# Minibinder interface with ribose-5-phosphate isomerase

The binder covers a mostly helical surface of ribose-5-phosphate isomerase from Bacilli, where proline, valine, leucine and tyrosine side chains lie among acidic residues and lysines. Nothing here comes from an assay: the structures and all effects on binding are computed.

Target sequence: MKIGIGADHNAYEAKEELKRYVIDELGHEVKDYGTYSAEAVDYPGIAFNTATGVKNGEVERAILICGTGIGMAISANKIKGVRAAQVHDPYSAERAQMSNNAQVITFGAKIIGVDVMKLLAKEYLSNTFAGGNSERKVDQISAREEEEVEYAKNHSC

Starting binder sequence: DDDDDADDDSLSENDLHLAVLRLRENPTDETFARFVRIFRRLRRYLGPGLARWFERKIREYREYRSSGGGSRGFR

Modelled complex:
């Protein structure tokens, strides 16, 4: 698969190490959406660019890392058609893909170390969406998102 | 007499995650025993889905060992 990766400065070193693991041990191609140094940078722009890459088919899935992963998930979820999930345990990483078809997962570098990130990335990337009853529920999320877009078109100034 | 029970307060869920990672990297009876010991100490703090995930790893290792083992056969 082609995998997007992104991090703010809190997780720059973790991102570089995780990228190598995903390439070398898991055998995926990686597109790096930044940051590219340890210099301070705001996470929302990285999340927007990475999630847009998922939406546009530049990458199939992505992993985003900030201090807690919360802001990355909130930001990525603003991109229409993208589902992002913060995960910090292997059951959540499995279910994020199998149950929720999350195209993006996020980690907090202040919460888990890079070795745990490797465990979770392997779980997430090794699983596929189950479909079936899970798809019916994901479709409700997509339908509400479309409904909000239609309302904005009809009621904008 | 069970002073080792205080270690449950010093162990975290990350210690359990690392123990299962170490088992995957080096699937031996020693790494398995450490993983199982940490899991048993922390089991009461886990929700049922996460606990079942770890229990599945225990079953997978036992199957791996009963099949003769191989350094790359355990996941």
């Amino acid at each position: 698969m082609k995998i997007g990766i992104g991090a703010d400065h809190n997780a720059y070193e973790a991102k570089e190490e995780l990228k190598r693991y995903v390439i070398d041990e898991l055998g995926h191609e990686v597109k790096d959406y930044g940051t590219y140094s340890a210099e301070a940078v705001d996470y929302p722009g990285i999340a927007f660019n990475t999630a847009t890459g998922v939406k546009n088919g530049e990458v199939e899935r992505a992993i985003l890392i900030c201090g807690t992963g919360i802001g990355m998930a909130i930001s990525a979820n603003k991109i229409k058609g993208v589902r992002a999930a913060q995960v910090h345990d292997p059951y959540s990483a499995e279910r994020a893909q199998m149950s929720n078809n999350a195209q993006v997962i996020t980690f907090g570098a202040k919460i888990i170390g890079v070795d745990v990130m490797k465990l979770l990335a392997k779980e997430y990337l090794s699983n596929t969406f189950a479909g079936g009853n899970s798809e019916r529920k994901v479709d409700q999320i997509s339908a509400r998102e479309e409904e909000e877009v239609e309302y904005a078109k009809n009621h904008s100034c | 007499d069970d002073d080792d029970d205080a270690d449950d307060d010093s162990l975290s869920e990350n210690d359990l995650h690392l123990a299962v990672l170490r088992l995957r990297e080096n699937p031996t009876d020693e790494t398995f025993a450490r993983f199982v010991r940490i899991f048993r100490r922390l089991r009461r703090y886990l929700g049922p889905g996460l606990a079942r995930w770890f229990e599945r790893k225990i079953r997978e290792y036992r199957e791996y060992r009963s099949s003769g083992g191989g350094s790359r056969g355990f996941r």

The 75-residue minibinder uses helix 1 to reach target D115, V116, L119 and K122, and helix 3 to reach target Y91, E94 and E123. Both helices touch target D89 and P90. Each design is made from and compared with the reference, the best design so far, which is initially the starting binder.

## Helices 1 and 3 across the site

The first design makes the edit L50N in helix 3, where the leucine rests against target D89, P90 and Y91. Predicted affinity shows no real departure from the reference, and the edit is not kept. The asparagine hydrogen-bonds to target D89 and the Y91 backbone, but helix 1 loses hydrogen bonds to target Y21 and the I111 backbone. The gains and losses may cancel.

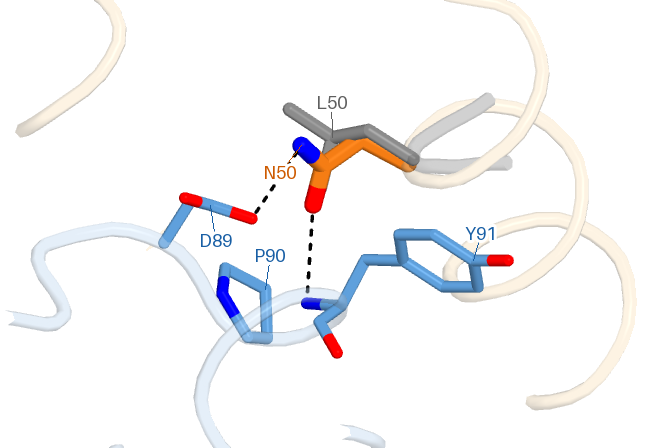
L50N beside target D89, P90 and Y91, with the old side chain in gray, the new one in orange and target residues in blue. Only one of the repeated predictions is pictured each time, with dashes for its possible hydrogen bonds; the discussion ignores those that don't recur across predictions.

L21K replaces a helix 1 leucine that lies against target D115. The substitution is about neutral for predicted affinity, so the reference stands. The lysine touches target D115 and K118 without forming a salt bridge, and binder R22 loses its own bridge to D115. The added charge seems to buy nothing.

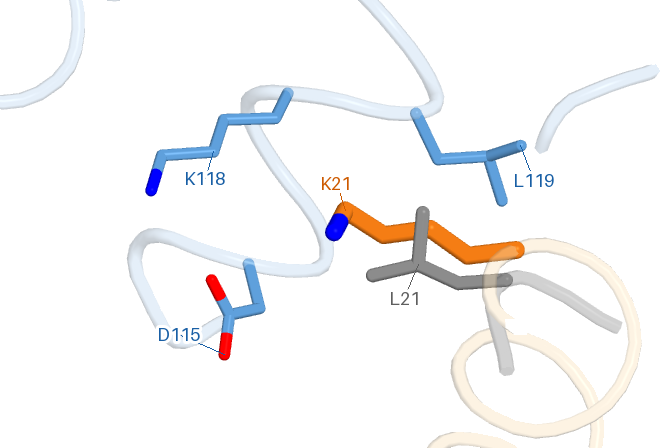
L21K with target D115, K118 and L119.

The next design pairs R24D with W53I. In helix 1, R24 hydrogen-bonds to target Y21 and contacts L119 and K122, while W53 in helix 3 covers target P90, Y91 and E123. The combined change is predicted to hurt binding and is dropped. No reliable bound structure emerges, so there are no contacts to show which edit is responsible.

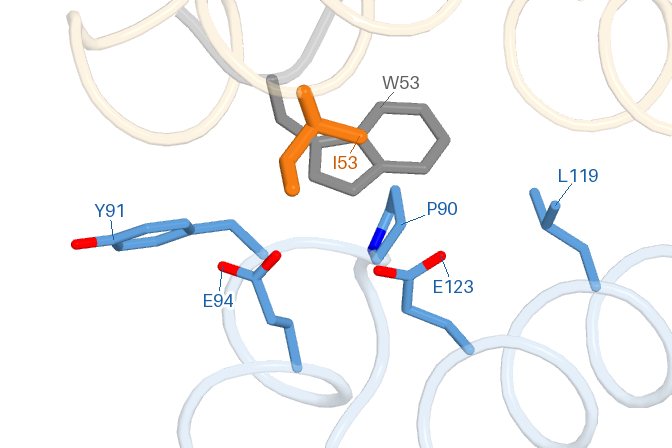
W53I with target P90, Y91, E94, L119 and E123.

R24Q edits that arginine alone, whose hydrogen bond to target Y21 comes with a positive charge close to target K122. The mutation boosts predicted affinity, and this design becomes the reference. The glutamine only grazes target L119 and K122, so relief of charge repulsion is a likelier reason than any contact of its own.

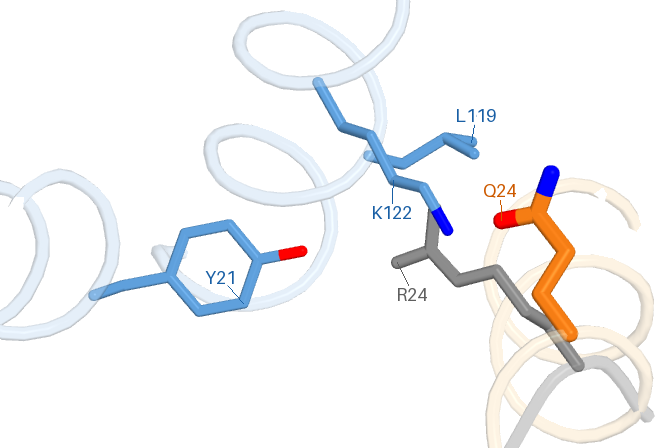
R24Q with target Y21, L119 and K122.

H17Y is then combined with L50N. In helix 1, H17 sits against target D89, P90, V116 and L119, and binder L50 touches target D89, P90 and Y91. The pair is a predicted improvement, and both edits are carried forward. The tyrosine keeps the histidine's partners, and the asparagine again hydrogen-bonds to target D89 and the Y91 backbone. The larger ring may fill this patch better, but H17Y is not tested alone and L50N was neutral in a different background, so the gain belongs to the pair.

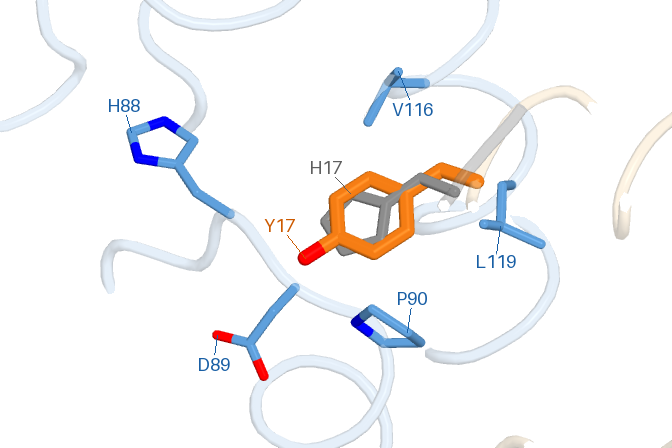
H17Y with target H88, D89, P90, V116 and L119.

F54K puts lysine in place of a helix 3 phenylalanine that leans on target P90. The variant is modelled as a severely compromised binder and is discarded. Its placement on the target is uncertain, but a charge is plausibly costly where a nonpolar side chain meets the proline ring.

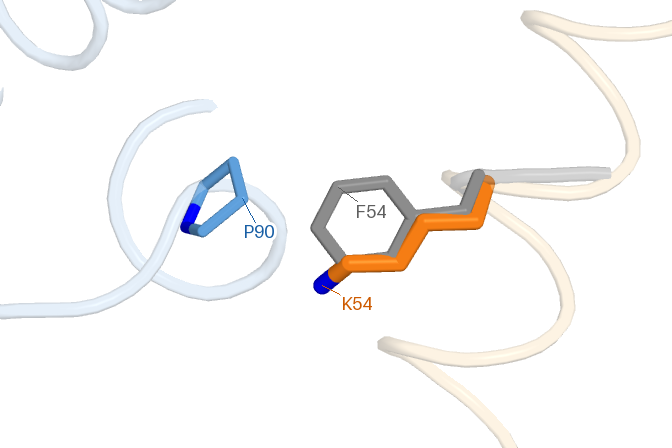
F54K with target P90.

E25L replaces a helix 1 glutamate that only brushes target Y21. Predicted affinity declines from the reference, so the glutamate stays. The leucine finds no lasting contact with the target, and the salt bridge from binder R22 to target D115 disappears. This edge position may suit a polar residue, though the contacts give no firm explanation.

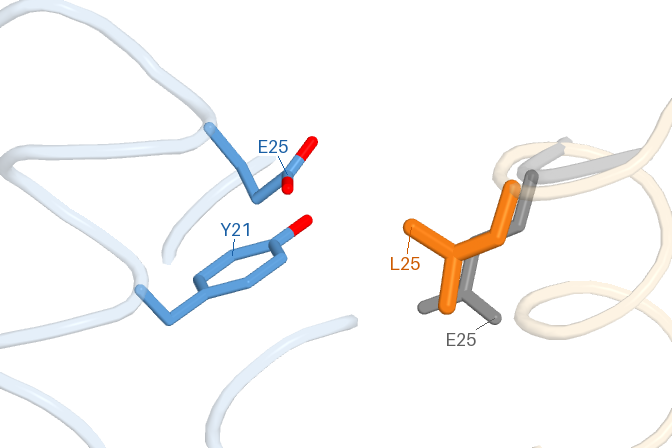
Binder edit E25L with the target's Y21 and E25.

## Around target P90, E123 and D115

One design combines L18E with W53L. In helix 1, L18 lies against target D115, while binder W53 rests on target P90 and E123 and hydrogen-bonds to the latter. Together the substitutions sharply reduce predicted affinity, and neither is kept. The glutamate brings a negative charge next to target D115, and the leucine retains P90 but loses E123. Either could be costly, and a new salt bridge from binder K57 to target E123 evidently does not compensate.

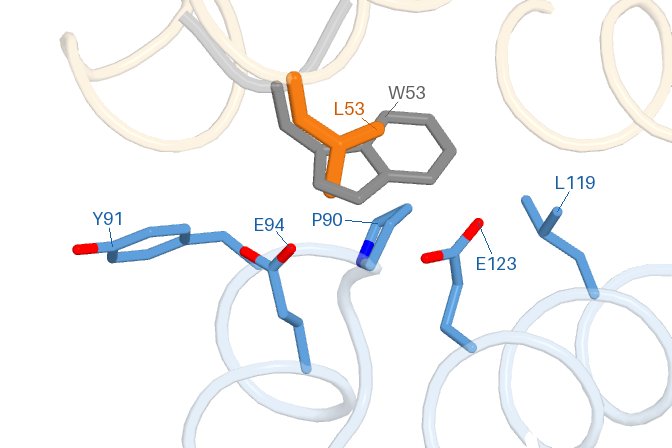
W53L, from the design that also carries L18E, with target P90, Y91 and E123.

W53L by itself removes the same indole ring from target P90 and E123, leaving binder L18 in place. The change is expected to hurt binding badly, and the reference holds. The leucine touches target P90 and Y91 but cannot hydrogen-bond through its side chain, and binder V20 loses contact with target L119. This edit is enough for a large loss, which leaves the effect of L18E unresolved.

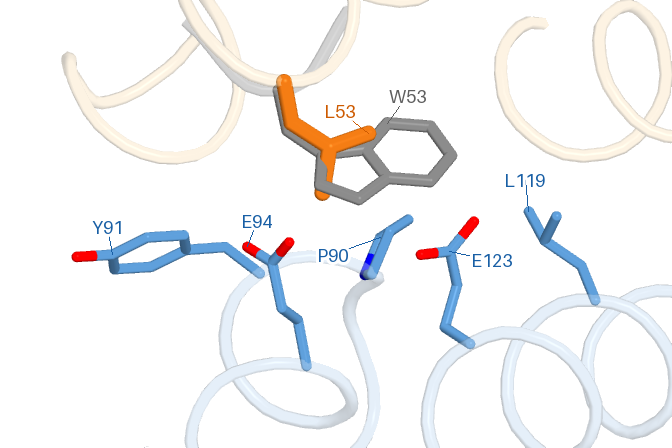
W53L as a single edit, with target P90, Y91, L119 and E123.

W53H puts a smaller, polar ring where the tryptophan meets target P90 and E123. The mutation severely compromises computed affinity and is set aside. The histidine still touches both residues, but hydrogen-bonds to target E94 instead of E123. Taken with the leucine result, this suggests that the site favors the indole's combination of a broad face and a suitably placed hydrogen-bond donor.

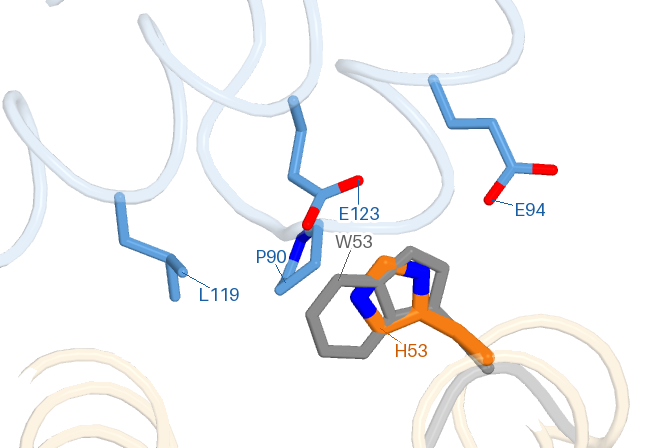
W53H with target P90, E94, L119 and E123.

F54M swaps the phenylalanine on target P90 for a flexible, nonpolar side chain. The prediction is a wash, and the phenylalanine stays. Methionine makes only slight contact with the proline. Given the lysine result, nonpolar character seems to matter more here than an aromatic ring.

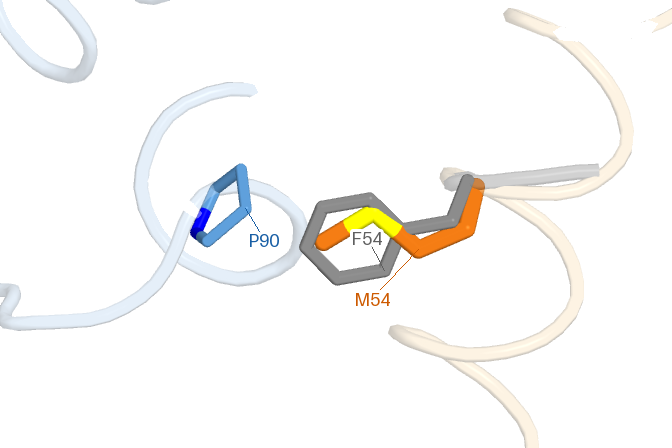
F54M with target P90.

N50M and R56W edit helix 3 together. Binder N50 hydrogen-bonds to target D89 and the Y91 backbone, and binder R56 forms a salt bridge with target E94. The variant is modelled as a much weaker binder and is not retained. The methionine lies against target D89, P90 and Y91 without those hydrogen bonds, and the new tryptophan has no stable partner on the target. The lost polar interactions probably matter, but the cost cannot be divided between the edits.

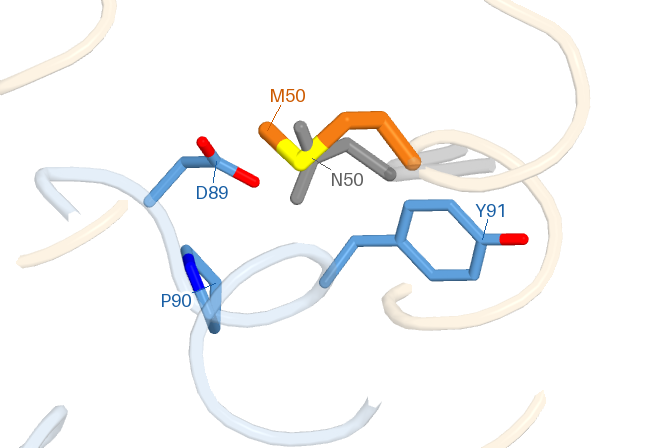
N50M with target D89, P90 and Y91.

## Around target K122, Y91 and K118

R22H comes with R75Q. In helix 1, R22 forms a salt bridge with target D115, while R75 in the binder's terminal loop just reaches target K122. Predicted affinity is essentially that of the reference, which is kept. Neither new residue holds a contact with the target, suggesting that these arginines contribute little overall.

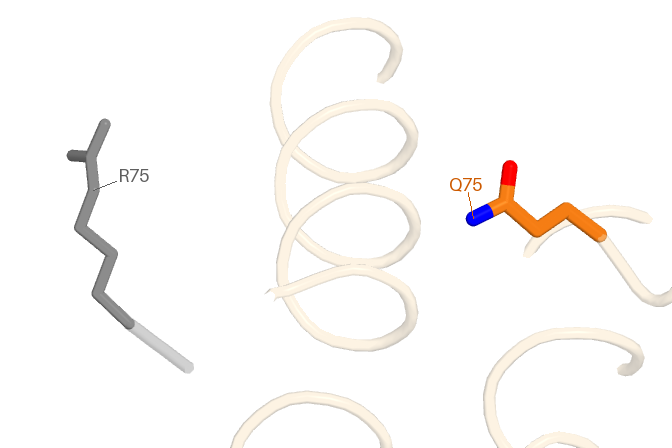
R75Q, with the old binder laid onto the new pose and no target residue near enough to draw.

Q24V replaces the helix 1 glutamine that skims target L119 and K122. The substitution reduces predicted affinity and is dropped. The valine rests against target K122, while binder F54 loses contact with target P90. Valine's branched side chain is less favorable in a helix than glutamine and may shift how the binder sits.

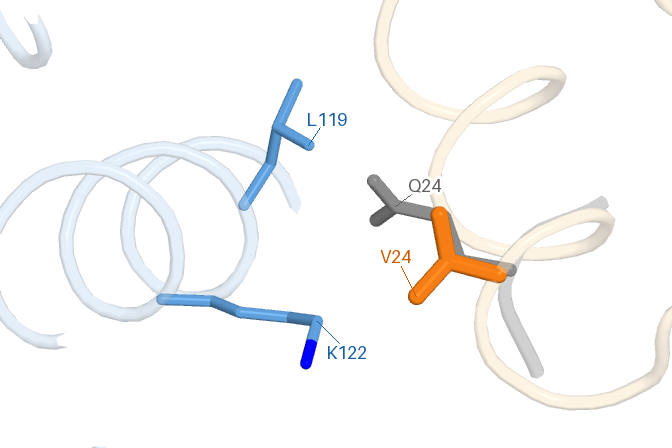
Q24V with target L119 and K122.

N50F places an aromatic ring where the asparagine hydrogen-bonds to target D89 and the Y91 backbone. The change is predicted to hurt binding greatly, so the asparagine remains. The modelled complex is too uncertain to supply contacts. Since leucine matched asparagine in the starting background, the ring's rigid bulk may be a problem beyond the loss of hydrogen bonding.

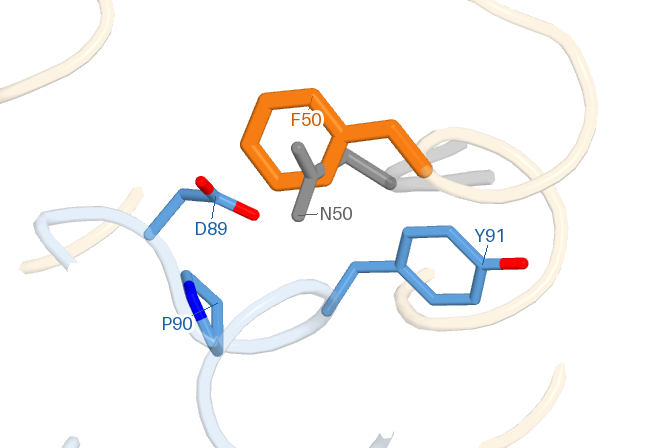
N50F with target D89, P90 and Y91.

L21F enlarges the helix 1 leucine that now touches target D115 and L119. The mutation boosts predicted affinity and is carried forward. The phenylalanine keeps both partners and adds target Y21 and K118. Binder E25 gains a hydrogen bond to target Y21, though it also nears the like-charged target E25, and binder R22 loses its salt bridge. The broader ring probably covers this surface more fully than leucine or lysine.

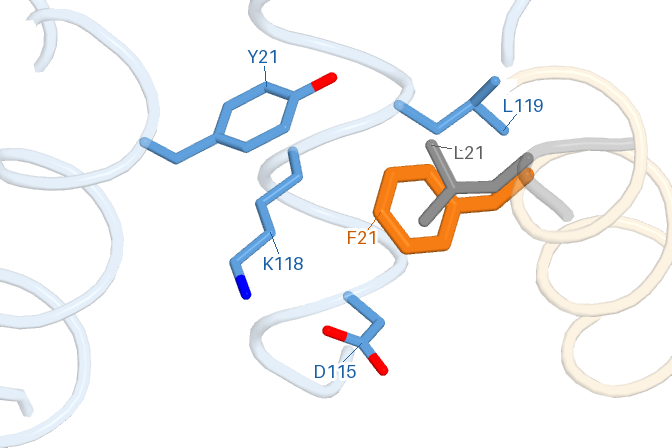
L21F with target Y21, D115, K118 and L119.

## The whole interface

The best design carries H17Y, L21F, R24Q and L50N. It is predicted to bind far better than the starting binder, and its interface is modelled with confidence.

Final binder sequence: DDDDDADDDSLSENDLYLAVFRLQENPTDETFARFVRIFRRLRRYLGPGNARWFERKIREYREYRSSGGGSRGFR

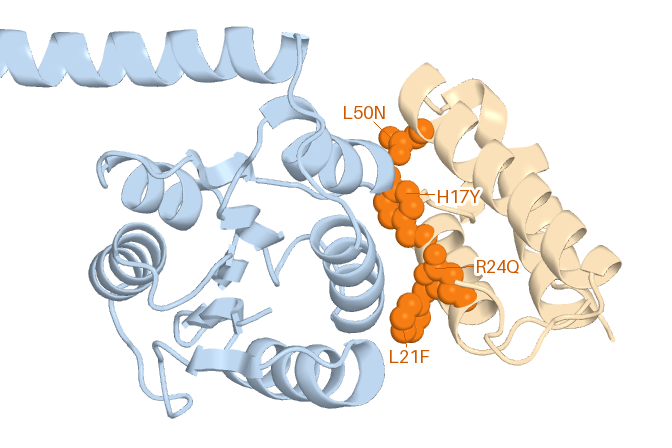
The final complex, with the target in pale blue, the binder in pale orange and side chains that differ from the start as orange spheres.

On helix 1, the predictions favor aromatic coverage: phenylalanine at binder position 21 against target Y21, D115, K118 and L119, and tyrosine at 17 against target D89, P90 and V116, the latter supported only together with binder N50. Binder L18 and V20 add packing alongside. Glutamine is preferred to arginine or valine at 24, near target K122, and glutamate to leucine at 25.

On helix 3, they favor tryptophan at 53 to span target P90 and E123, a nonpolar side chain at 54, and asparagine at 50 to hydrogen-bond with target D89 and the Y91 backbone. Binder R56 forms salt bridges with target E94 and E123, though its contribution is not isolated.

The predictions argue most strongly against a smaller side chain at binder position 53, lysine at 54 and a bulky ring at 50. Placing a like charge beside target K122 also looks unfavorable, and on weaker evidence the same may hold beside target D115.